Reading the edits to a nanobody against a MoaD/ThiS family protein

The target is a MoaD/ThiS family protein from Thermanaeromonas, possibly one domain of it, with this sequence: MEITLKYYNLVSEVTGKTTERFPLPEGKEGLTLAELLELLIQRYGKEMGKLLFREPRKVNPSLLILANGQLLTRGEGNIEEMGQQFIGPGAEIALLSAIAGG

The binder is a nanobody of 117 residues, which starts as: EVQLVESGGGLVQTGGSLRLSCTASGSVSGFLLFGWYRQVPGTQYELVAGILSGGNLVYEDSVKGRFTISRDNAKNTLYLQMNSLKPEDTGMYYCAGVPRSSNRQSWGQGTQVTVSS

Here is the predicted structure of the unmutated complex.
Amino acid sequence: MEITLKYYNLVSEVTGKTTERFPLPEGKEGLTLAELLELLIQRYGKEMGKLLFREPRKVNPSLLILANGQLLTRGEGNIEEMGQQFIGPGAEIALLSAIAGG
Amino acid sequence: EVQLVESGGGLVQTGGSLRLSCTASGSVSGFLLFGWYRQVPGTQYELVAGILSGGNLVYEDSVKGRFTISRDNAKNTLYLQMNSLKPEDTGMYYCAGVPRSSNRQSWGQGTQVTVSS
């Protein structure tokens, strides 16, 4: 079981990719947004961490995260609340920085 | 590939208004994001305003309350109404579209906005 990640703008520069098929953790039928963001930091390192978070536990306000076209990133970016959103198999997750290269 | 053509830029005094238009050569219904970027001198391109798939509107904090993004799907046209313009809004404005089915962004040629004091 897997999800599809799509990386836009500065996110694409950090990952070196535009699309990634991301297998779900073994034995799980999904993951939370917080778990996804942590796995991305583990894979891509501190540069990804700076992209995803402005400060500890606060998602960067310049980052737009959409699930199947629906915006997930709202309000103050508190990861305790935002990060509990569930991501199931077959989901398409778009990570779009409001900052583009040029 | 969808082509984007901007118009409506120009020179305006502080406090003035401009309306930018962006016409697409084809359907924009599949865009994840259809919006306006501007280039801040010495930096990267930054999203000014956008319409996301699903209908949410997003605005850069510095333009909230002054700029309004809208679209006319029958004409494949995106608009940016810019009111209460300030000199710091000066820059090159680009229409951009991001198809959901592709990670390739489409960009227009840009239209210059210059706000004099």
């Amino acid at each position: 079981m897997e999800i599809t990640l799509k990386y836009y703008n500065l996110v694409s520069e950090v990952t070196g990719k535009t699309t990634e098929r991301f297998p779900l953790p073994e034995g799980k039928e999904g993951l939370t947004l917080a778990e996804l963001l942590e796995l991305l930091i583990q894979r891509y390192g501190k540069e990804m961490g700076k992209l995803l978070f402005r400060e500890p536990r606060k998602v960067n306000p310049s980052l737009l995260i959409l699930a199947n076209g629906q915006l997930l990133t709202r309000g103050e970016g508190n990861i305790e609340e935002m990060g509990q959103q569930f991501i199931g198999p077959g989901a398409e997750i778009a990570l779009l920085s409001a900052i583009a290269g040029g | 590939e969808v082509q984007l053509v901007e118009s409506g830029g120009g020179l305006v005094q502080t406090g003035g208004s401009l309306r930018l238009s962006c016409t697409a050569s084809g359907s924009v219904s599949g865009f994840l994001l259809f919006g306006w970027y501007r280039q801040v001198p010495g930096t990267q391109y930054e999203l000014v305003a956008g319409i996301l798939s699903g209908g949410n509107l997003v605005y850069e904090d510095s333009v909230k309350g002054r700029f309004t993004i809208s679209r006319d799907n029958a004409k494949n046209t995106l608009y940016l109404q810019m009111n209460s313009l300030k000199p710091e809004d000066t820059g090159m404005y680009y229409c951009a579209g991001v198809p959901r089915s592709s990670n390739r962004q489409s960009w227009g040629q840009g239209t210059q906005v210059t706000v004099s004091s």

Every structure and binding effect here is a model's prediction, and none is an experimental finding. Residues are numbered sequentially along each chain, without an antibody numbering scheme.

The site spans target strands carrying Lys6, Tyr8, Leu64, Leu66, Glu92 and Leu96, nearby loops, and the tail from Ala98 to Gly102. The nanobody's framework holds that tail, with backbone hydrogen bonds from Tyr45 to target Ala100 and from Leu47 to target Ala98. Its three binding loops share the rest: CDR1 meets target Tyr8 and Leu96, CDR2 the area around Leu66 and Leu71, and CDR3 the area around Lys6, Tyr8 and Asn9. Each mutant is made from the baseline, the best design so far, and compared with it. All edits are to the nanobody.

Would changing Leu32 to Arg, in CDR1, improve on the baseline? No, the prediction is a large setback. Leu32 rests against the ring of target Tyr8, whereas the mutant cannot be placed on the target with confidence. A long, charged side chain probably suits this greasy contact poorly.

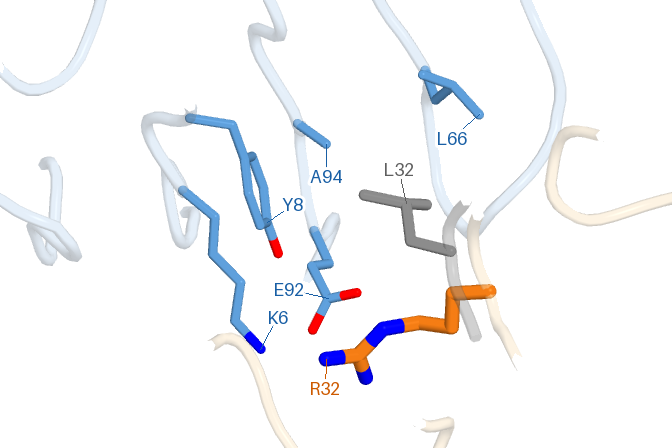
Leu32 to Arg, laid onto the earlier design's pose near target Lys6, Tyr8, Leu66, Glu92 and Ala94, with the old side chain gray, the new one orange and target residues blue. The close-ups each come from a single predicted structure, whose polar contacts are dashed; the text goes by what most predictions agree on, which may be fewer bonds.

What is the expected affinity change for Leu52 to Asp in CDR2, with Ser102 to Leu and Asn103 to Val in CDR3? A decrease. In the baseline, Leu52 lies against target Leu66 and Leu71, Ser102 grazes target Tyr8, and Asn103 contacts target Tyr8 and Thr18. The mutant has no reliable pose. Putting a negative charge between two leucines is a plausible cause, but the three edits cannot be separated.

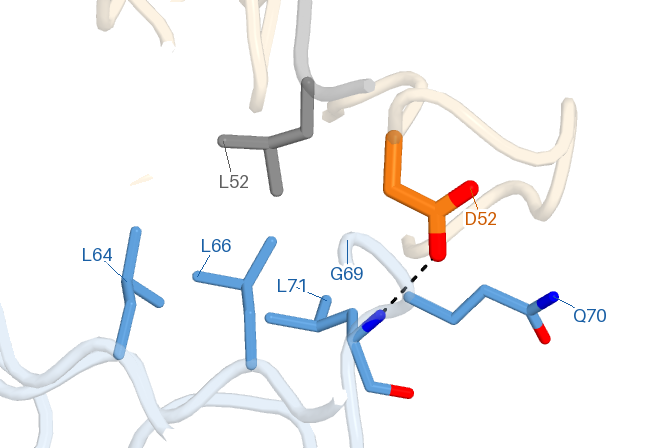
Leu52 to Asp, with target Leu64, Leu66, Gly69, Gln70 and Leu71.

Is Leu32 to Phe predicted to hurt binding? Yes, binding suffers in the model. Phenylalanine keeps the position nonpolar, and its ring could in principle stack on target Tyr8, yet no dependable arrangement emerges. Being hydrophobic seems not to be enough here.

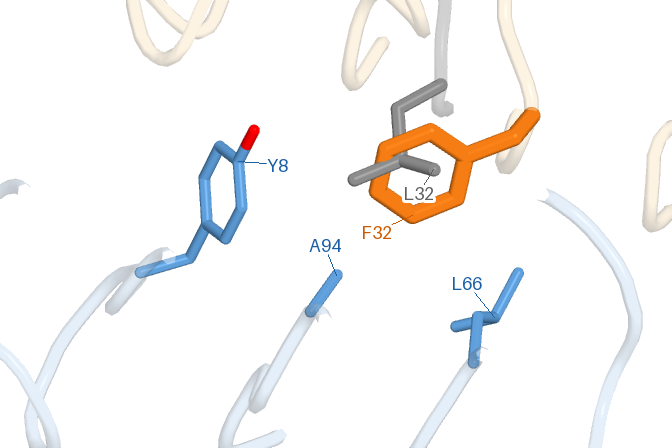
Leu32 to Phe, with target Tyr8, Leu66 and Ala94.

Would swapping the baseline for Leu32 to Met give a better binder? No, this is a predicted setback. Methionine is close to leucine in volume but unbranched and more flexible, and the contact with target Tyr8 again gives way to an uncertain pose. The position may depend on leucine's particular shape.

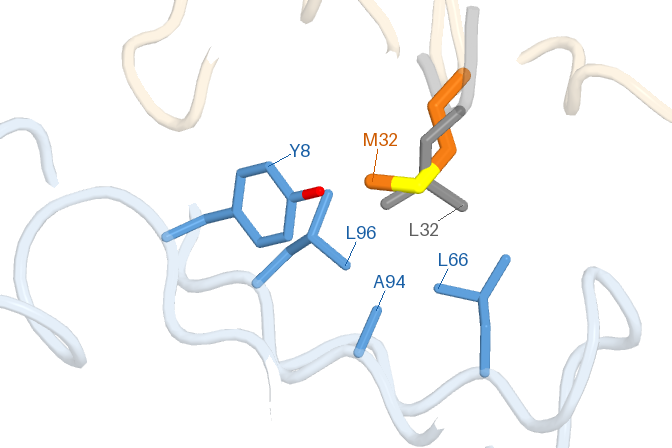
Leu32 to Met, with target Tyr8, Leu66, Ala94 and Leu96.

What happens to expected affinity with Pro99 to Asn and Asn103 to Tyr, both in CDR3? It rises greatly. Residue 99 only brushes target Tyr8 before and after. Tyr103 keeps the old contacts with target Tyr8 and Thr18 and extends to Lys6 and Tyr7. A broad ring can cover an exposed strand better than a short amide, which makes it the likelier contributor, although removing the proline may also matter. Both edits enter the baseline.

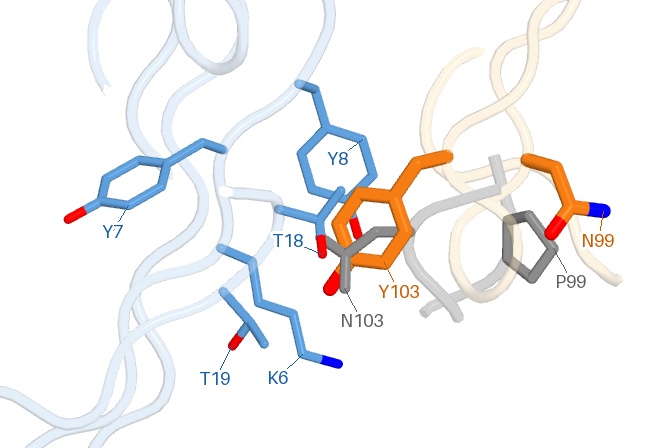
Asn103 to Tyr and Pro99 to Asn, with target Lys6, Tyr7, Tyr8, Thr18 and Thr19.

Does Gly54 to Ser in CDR2, paired with Tyr103 to Asp, harm predicted binding? Yes, severely. Ser54 adds a faint touch of target Gln70 to glycine's faint touch of Gly69. Asp103 gives up the ring's packing and only skims target Thr18, while nanobody Asn56 loses both its packing and its hydrogen bond with target Leu71. The lost ring probably matters, but CDR2 is disturbed too.

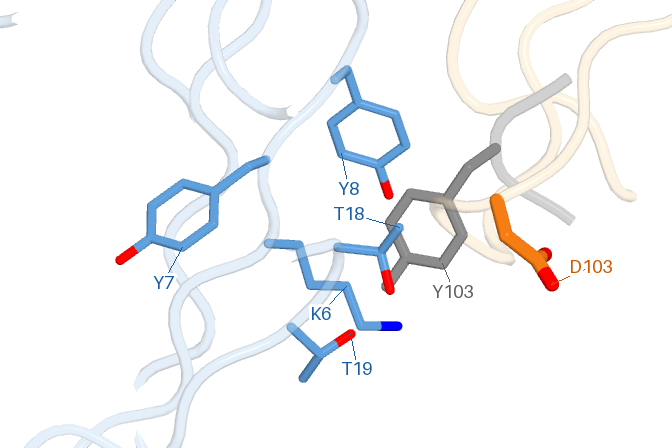
Tyr103 to Asp, with target Lys6, Tyr7, Tyr8, Thr18 and Thr19.

Would the CDR3 edits Val98 to Ile, Ser101 to Gly and Gln105 to Ser improve the design? No, the predicted change is a lateral one. Val98 contacts target Tyr8 and Leu96, while Ile98 keeps only Tyr8. Residue 101 has no lasting contact in either form, and Ser105 trades glutamine's hydrogen bond to target Asn9 for a light touch. These changes may be small or may cancel, and the baseline stands.

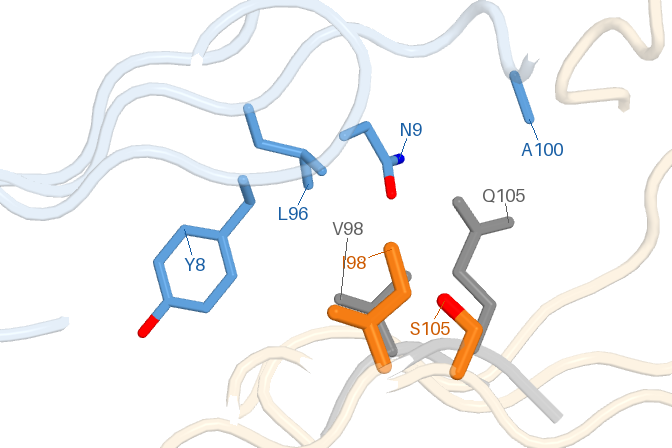
Val98 to Ile and Gln105 to Ser, with target Tyr8, Asn9, Leu96 and Ala100.

What affinity change is expected from Gln105 to Gly alone? A large decrease. The hydrogen bond to target Asn9 goes, and the nanobody shifts. Its Leu33 and Leu47 pick up target Leu64, and its Trp107 picks up target Ile99, but both framework backbone bonds to the tail are lost, along with the contact from nanobody Gln44 to target Ile99. The previous mutant also lacked the Asn9 bond without such a cost, so glycine's flexibility may be the greater problem.

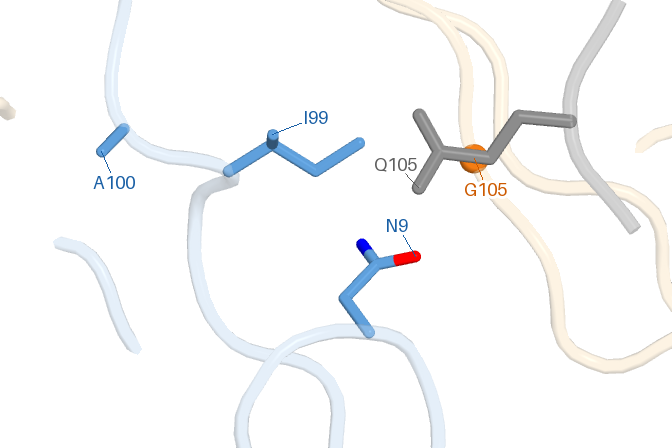
Gln105 to Gly, with target Asn9, Ile99 and Ala100.

Is binding predicted to suffer from Ser53 to Ile in CDR2, with Val98 to Ile and Arg104 to Thr in CDR3? No, the model says the combination helps. Ser53 has no stable contact in the baseline, whereas Ile53 lightly reaches target Leu66 and Gly69. Ile98 again keeps target Tyr8 without Leu96, residue 104 stays out of contact, and nanobody Leu32 gains target Ala94. The nonpolar surfaces may fit more closely, but no single edit can take the credit. All three are carried forward.

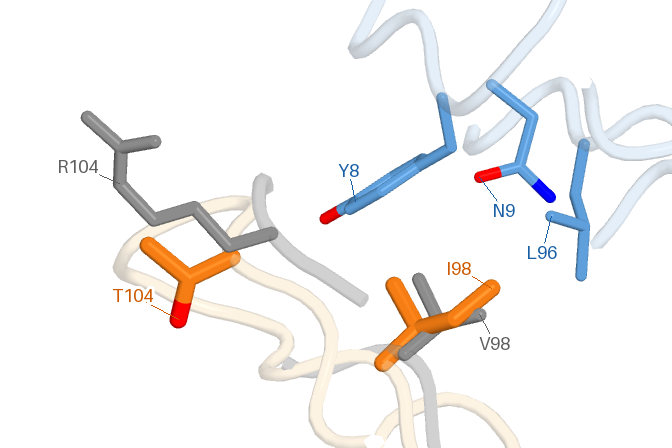
Val98 to Ile and Arg104 to Thr, with target Tyr8, Asn9 and Leu96.

Would replacing the baseline with Arg100 to Ser, in CDR3, be a step forward? No, it is a large predicted setback. Arg100 forms a salt bridge with target Glu92, and its backbone hydrogen-bonds to target Tyr8. Ser100 holds neither, the pose shifts, and nanobody Gln44 leaves target Ile99. Arginine's reach and positive charge appear to anchor the loop.

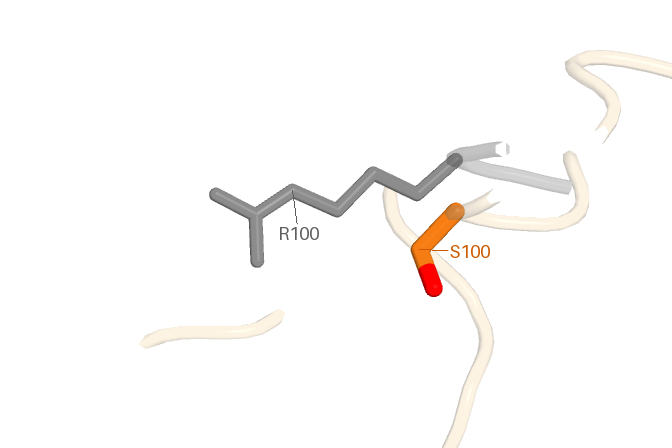
Arg100 to Ser, with the old binder laid onto the new pose and no target residue close enough to draw.

How is affinity expected to change with Gln105 to Ser by itself? It increases. Glutamine's hydrogen bond to target Asn9 disappears and serine makes no consistent contact, so the contacts do not explain the gain. That bond is evidently dispensable in this design, and serine may keep the loop more constrained than glycine did. Ser105 joins the baseline.

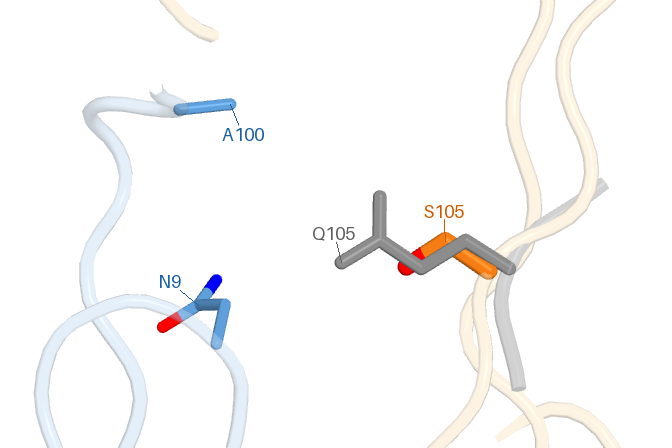
Gln105 to Ser, with target Asn9 and Ala100.

Does the model say that Tyr103 to Thr hurts binding? Yes, it does. Threonine still meets target Tyr8 and Thr18 but loses Lys6. Elsewhere, nanobody Leu32, Tyr37 and Ile53 gain contacts with target Leu66, Asn9 and Gly69 respectively, and nanobody Arg100 moves away from the like charge of target Lys6. However, nanobody Gly54 and Asn56 lose their hydrogen bonds to the backbone of target Gly69 and Leu71. This single edit supports the idea that the ring's coverage matters, perhaps also by keeping the whole nanobody seated.

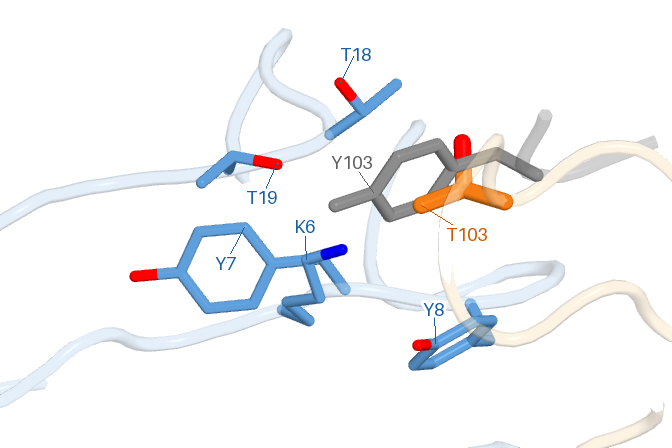
Tyr103 to Thr, with target Lys6, Tyr7, Tyr8, Thr18 and Thr19.

Would Ser102 to Thr, in CDR3, make a better binder? No, the prediction is about the same. Neither residue stays in contact with the target, so the extra methyl group probably has little to act on. The baseline keeps serine.

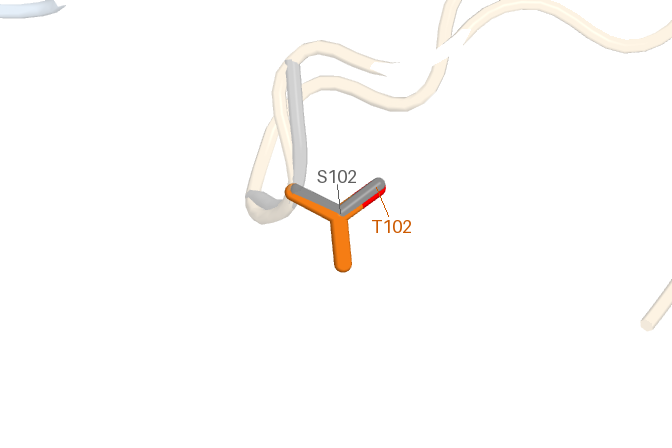
Ser102 to Thr, with no target residue close enough to draw.

What is the expected affinity change for Leu32 to Val with Tyr103 to Pro? A large decrease. The nanobody adopts a different pose. Residue 32 leaves target Tyr8, Ala94 and Leu96 for Leu64, and residue 103 leaves target Lys6, Tyr8 and Thr18, now only glancing Gln70 and Arg74. Shrinking two side chains that flank target Tyr8 may undo the grip there, and proline could also bend CDR3.

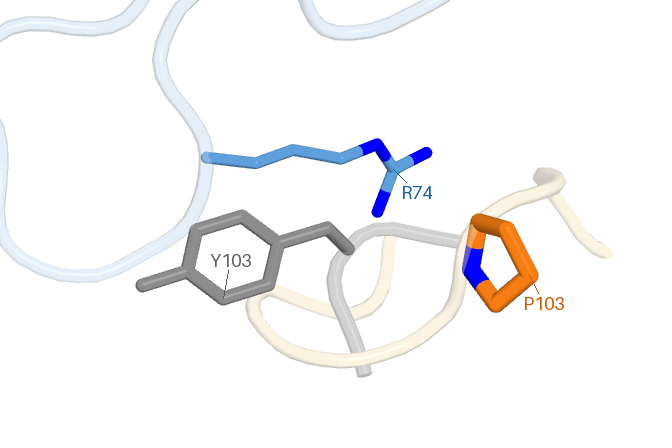
Tyr103 to Pro near target Arg74, with the old binder laid onto the new pose.

Are Leu32 to Tyr and, in CDR2, Asn56 to Leu predicted to impair binding? Yes, badly. Asn56 packs against target Leu71 and hydrogen-bonds to its backbone and to target Arg74, bonds that a leucine side chain cannot make. In the mutant's different pose, Leu56 lands on target Ala100, and Tyr32 leaves the Tyr8 patch for target Leu64. Either the lost polar bonds or the bulkier ring could be responsible.

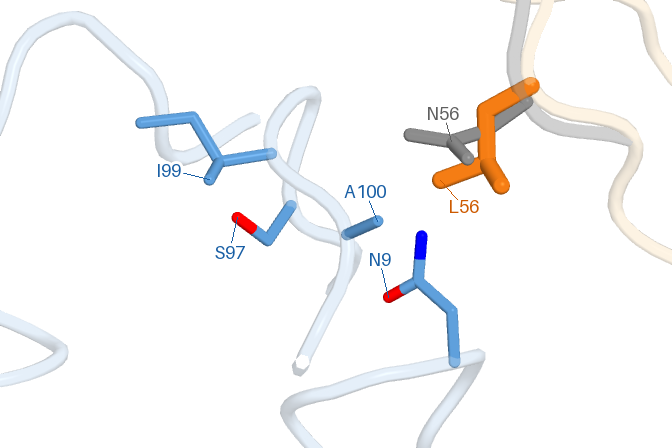
Asn56 to Leu near target Asn9, Ser97, Ile99 and Ala100, with the old binder laid onto the new pose.

Would Leu32 to Phe improve on the present baseline? No, the model gives a large setback. Phe32 keeps target Tyr8, Ala94 and Leu96 and adds Leu66, but nanobody Gly54 loses its backbone bond to target Gly69. The ring may wedge the neighboring loop away, so touching more of the target need not mean fitting it better.

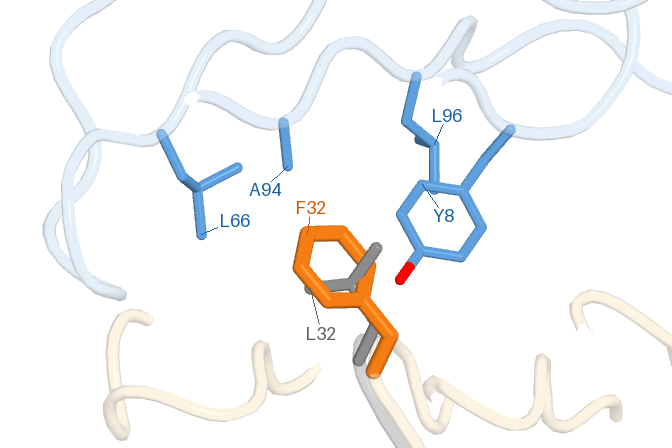
Leu32 to Phe, with target Tyr8, Leu66, Ala94 and Leu96.

The best design overall carries Ser53 to Ile, Val98 to Ile, Pro99 to Asn, Asn103 to Tyr, Arg104 to Thr and Gln105 to Ser. It is predicted to bind far better than the start, with a confidently modelled interface, and its sequence is: EVQLVESGGGLVQTGGSLRLSCTASGSVSGFLLFGWYRQVPGTQYELVAGILIGGNLVYEDSVKGRFTISRDNAKNTLYLQMNSLKPEDTGMYYCAGINRSSYTSSWGQGTQVTVSS

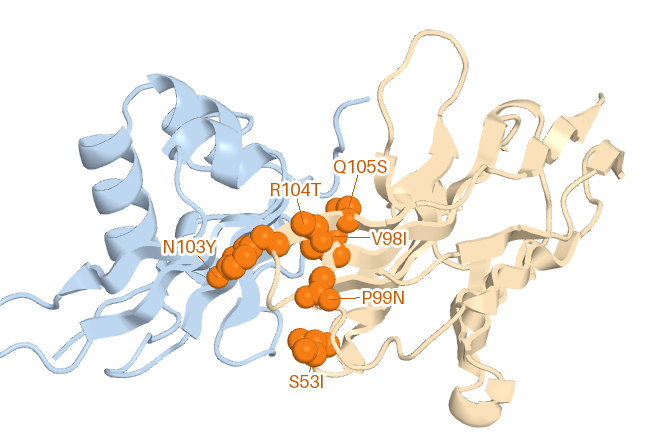
The final complex, with the target pale blue, the binder pale orange and the side chains that differ from the start as orange spheres.

The predictions favor a binder that surrounds target Tyr8 with well-fitted side chains: leucine at nanobody position 32, which also covers target Ala94 and Leu96, and a broad tyrosine ring at 103, spanning target Lys6 to Thr18. They favor a long, positive arginine at 100 to reach target Glu92. In CDR2, the preferred design keeps nonpolar Leu52 against target Leu66 and Leu71, with Gly54 and Asn56 hydrogen-bonding to the target loop, although these three were only changed alongside other edits. The framework's backbone bonds from Tyr45 and Leu47 to the target's tail also persist.

The predictions favor serine at nanobody position 105 and tolerate serine or threonine at 102. They argue against larger, charged or more flexible replacements for Leu32, small side chains at 100 or 103, glycine at 105, and added contacts that come at the price of backbone hydrogen bonds elsewhere.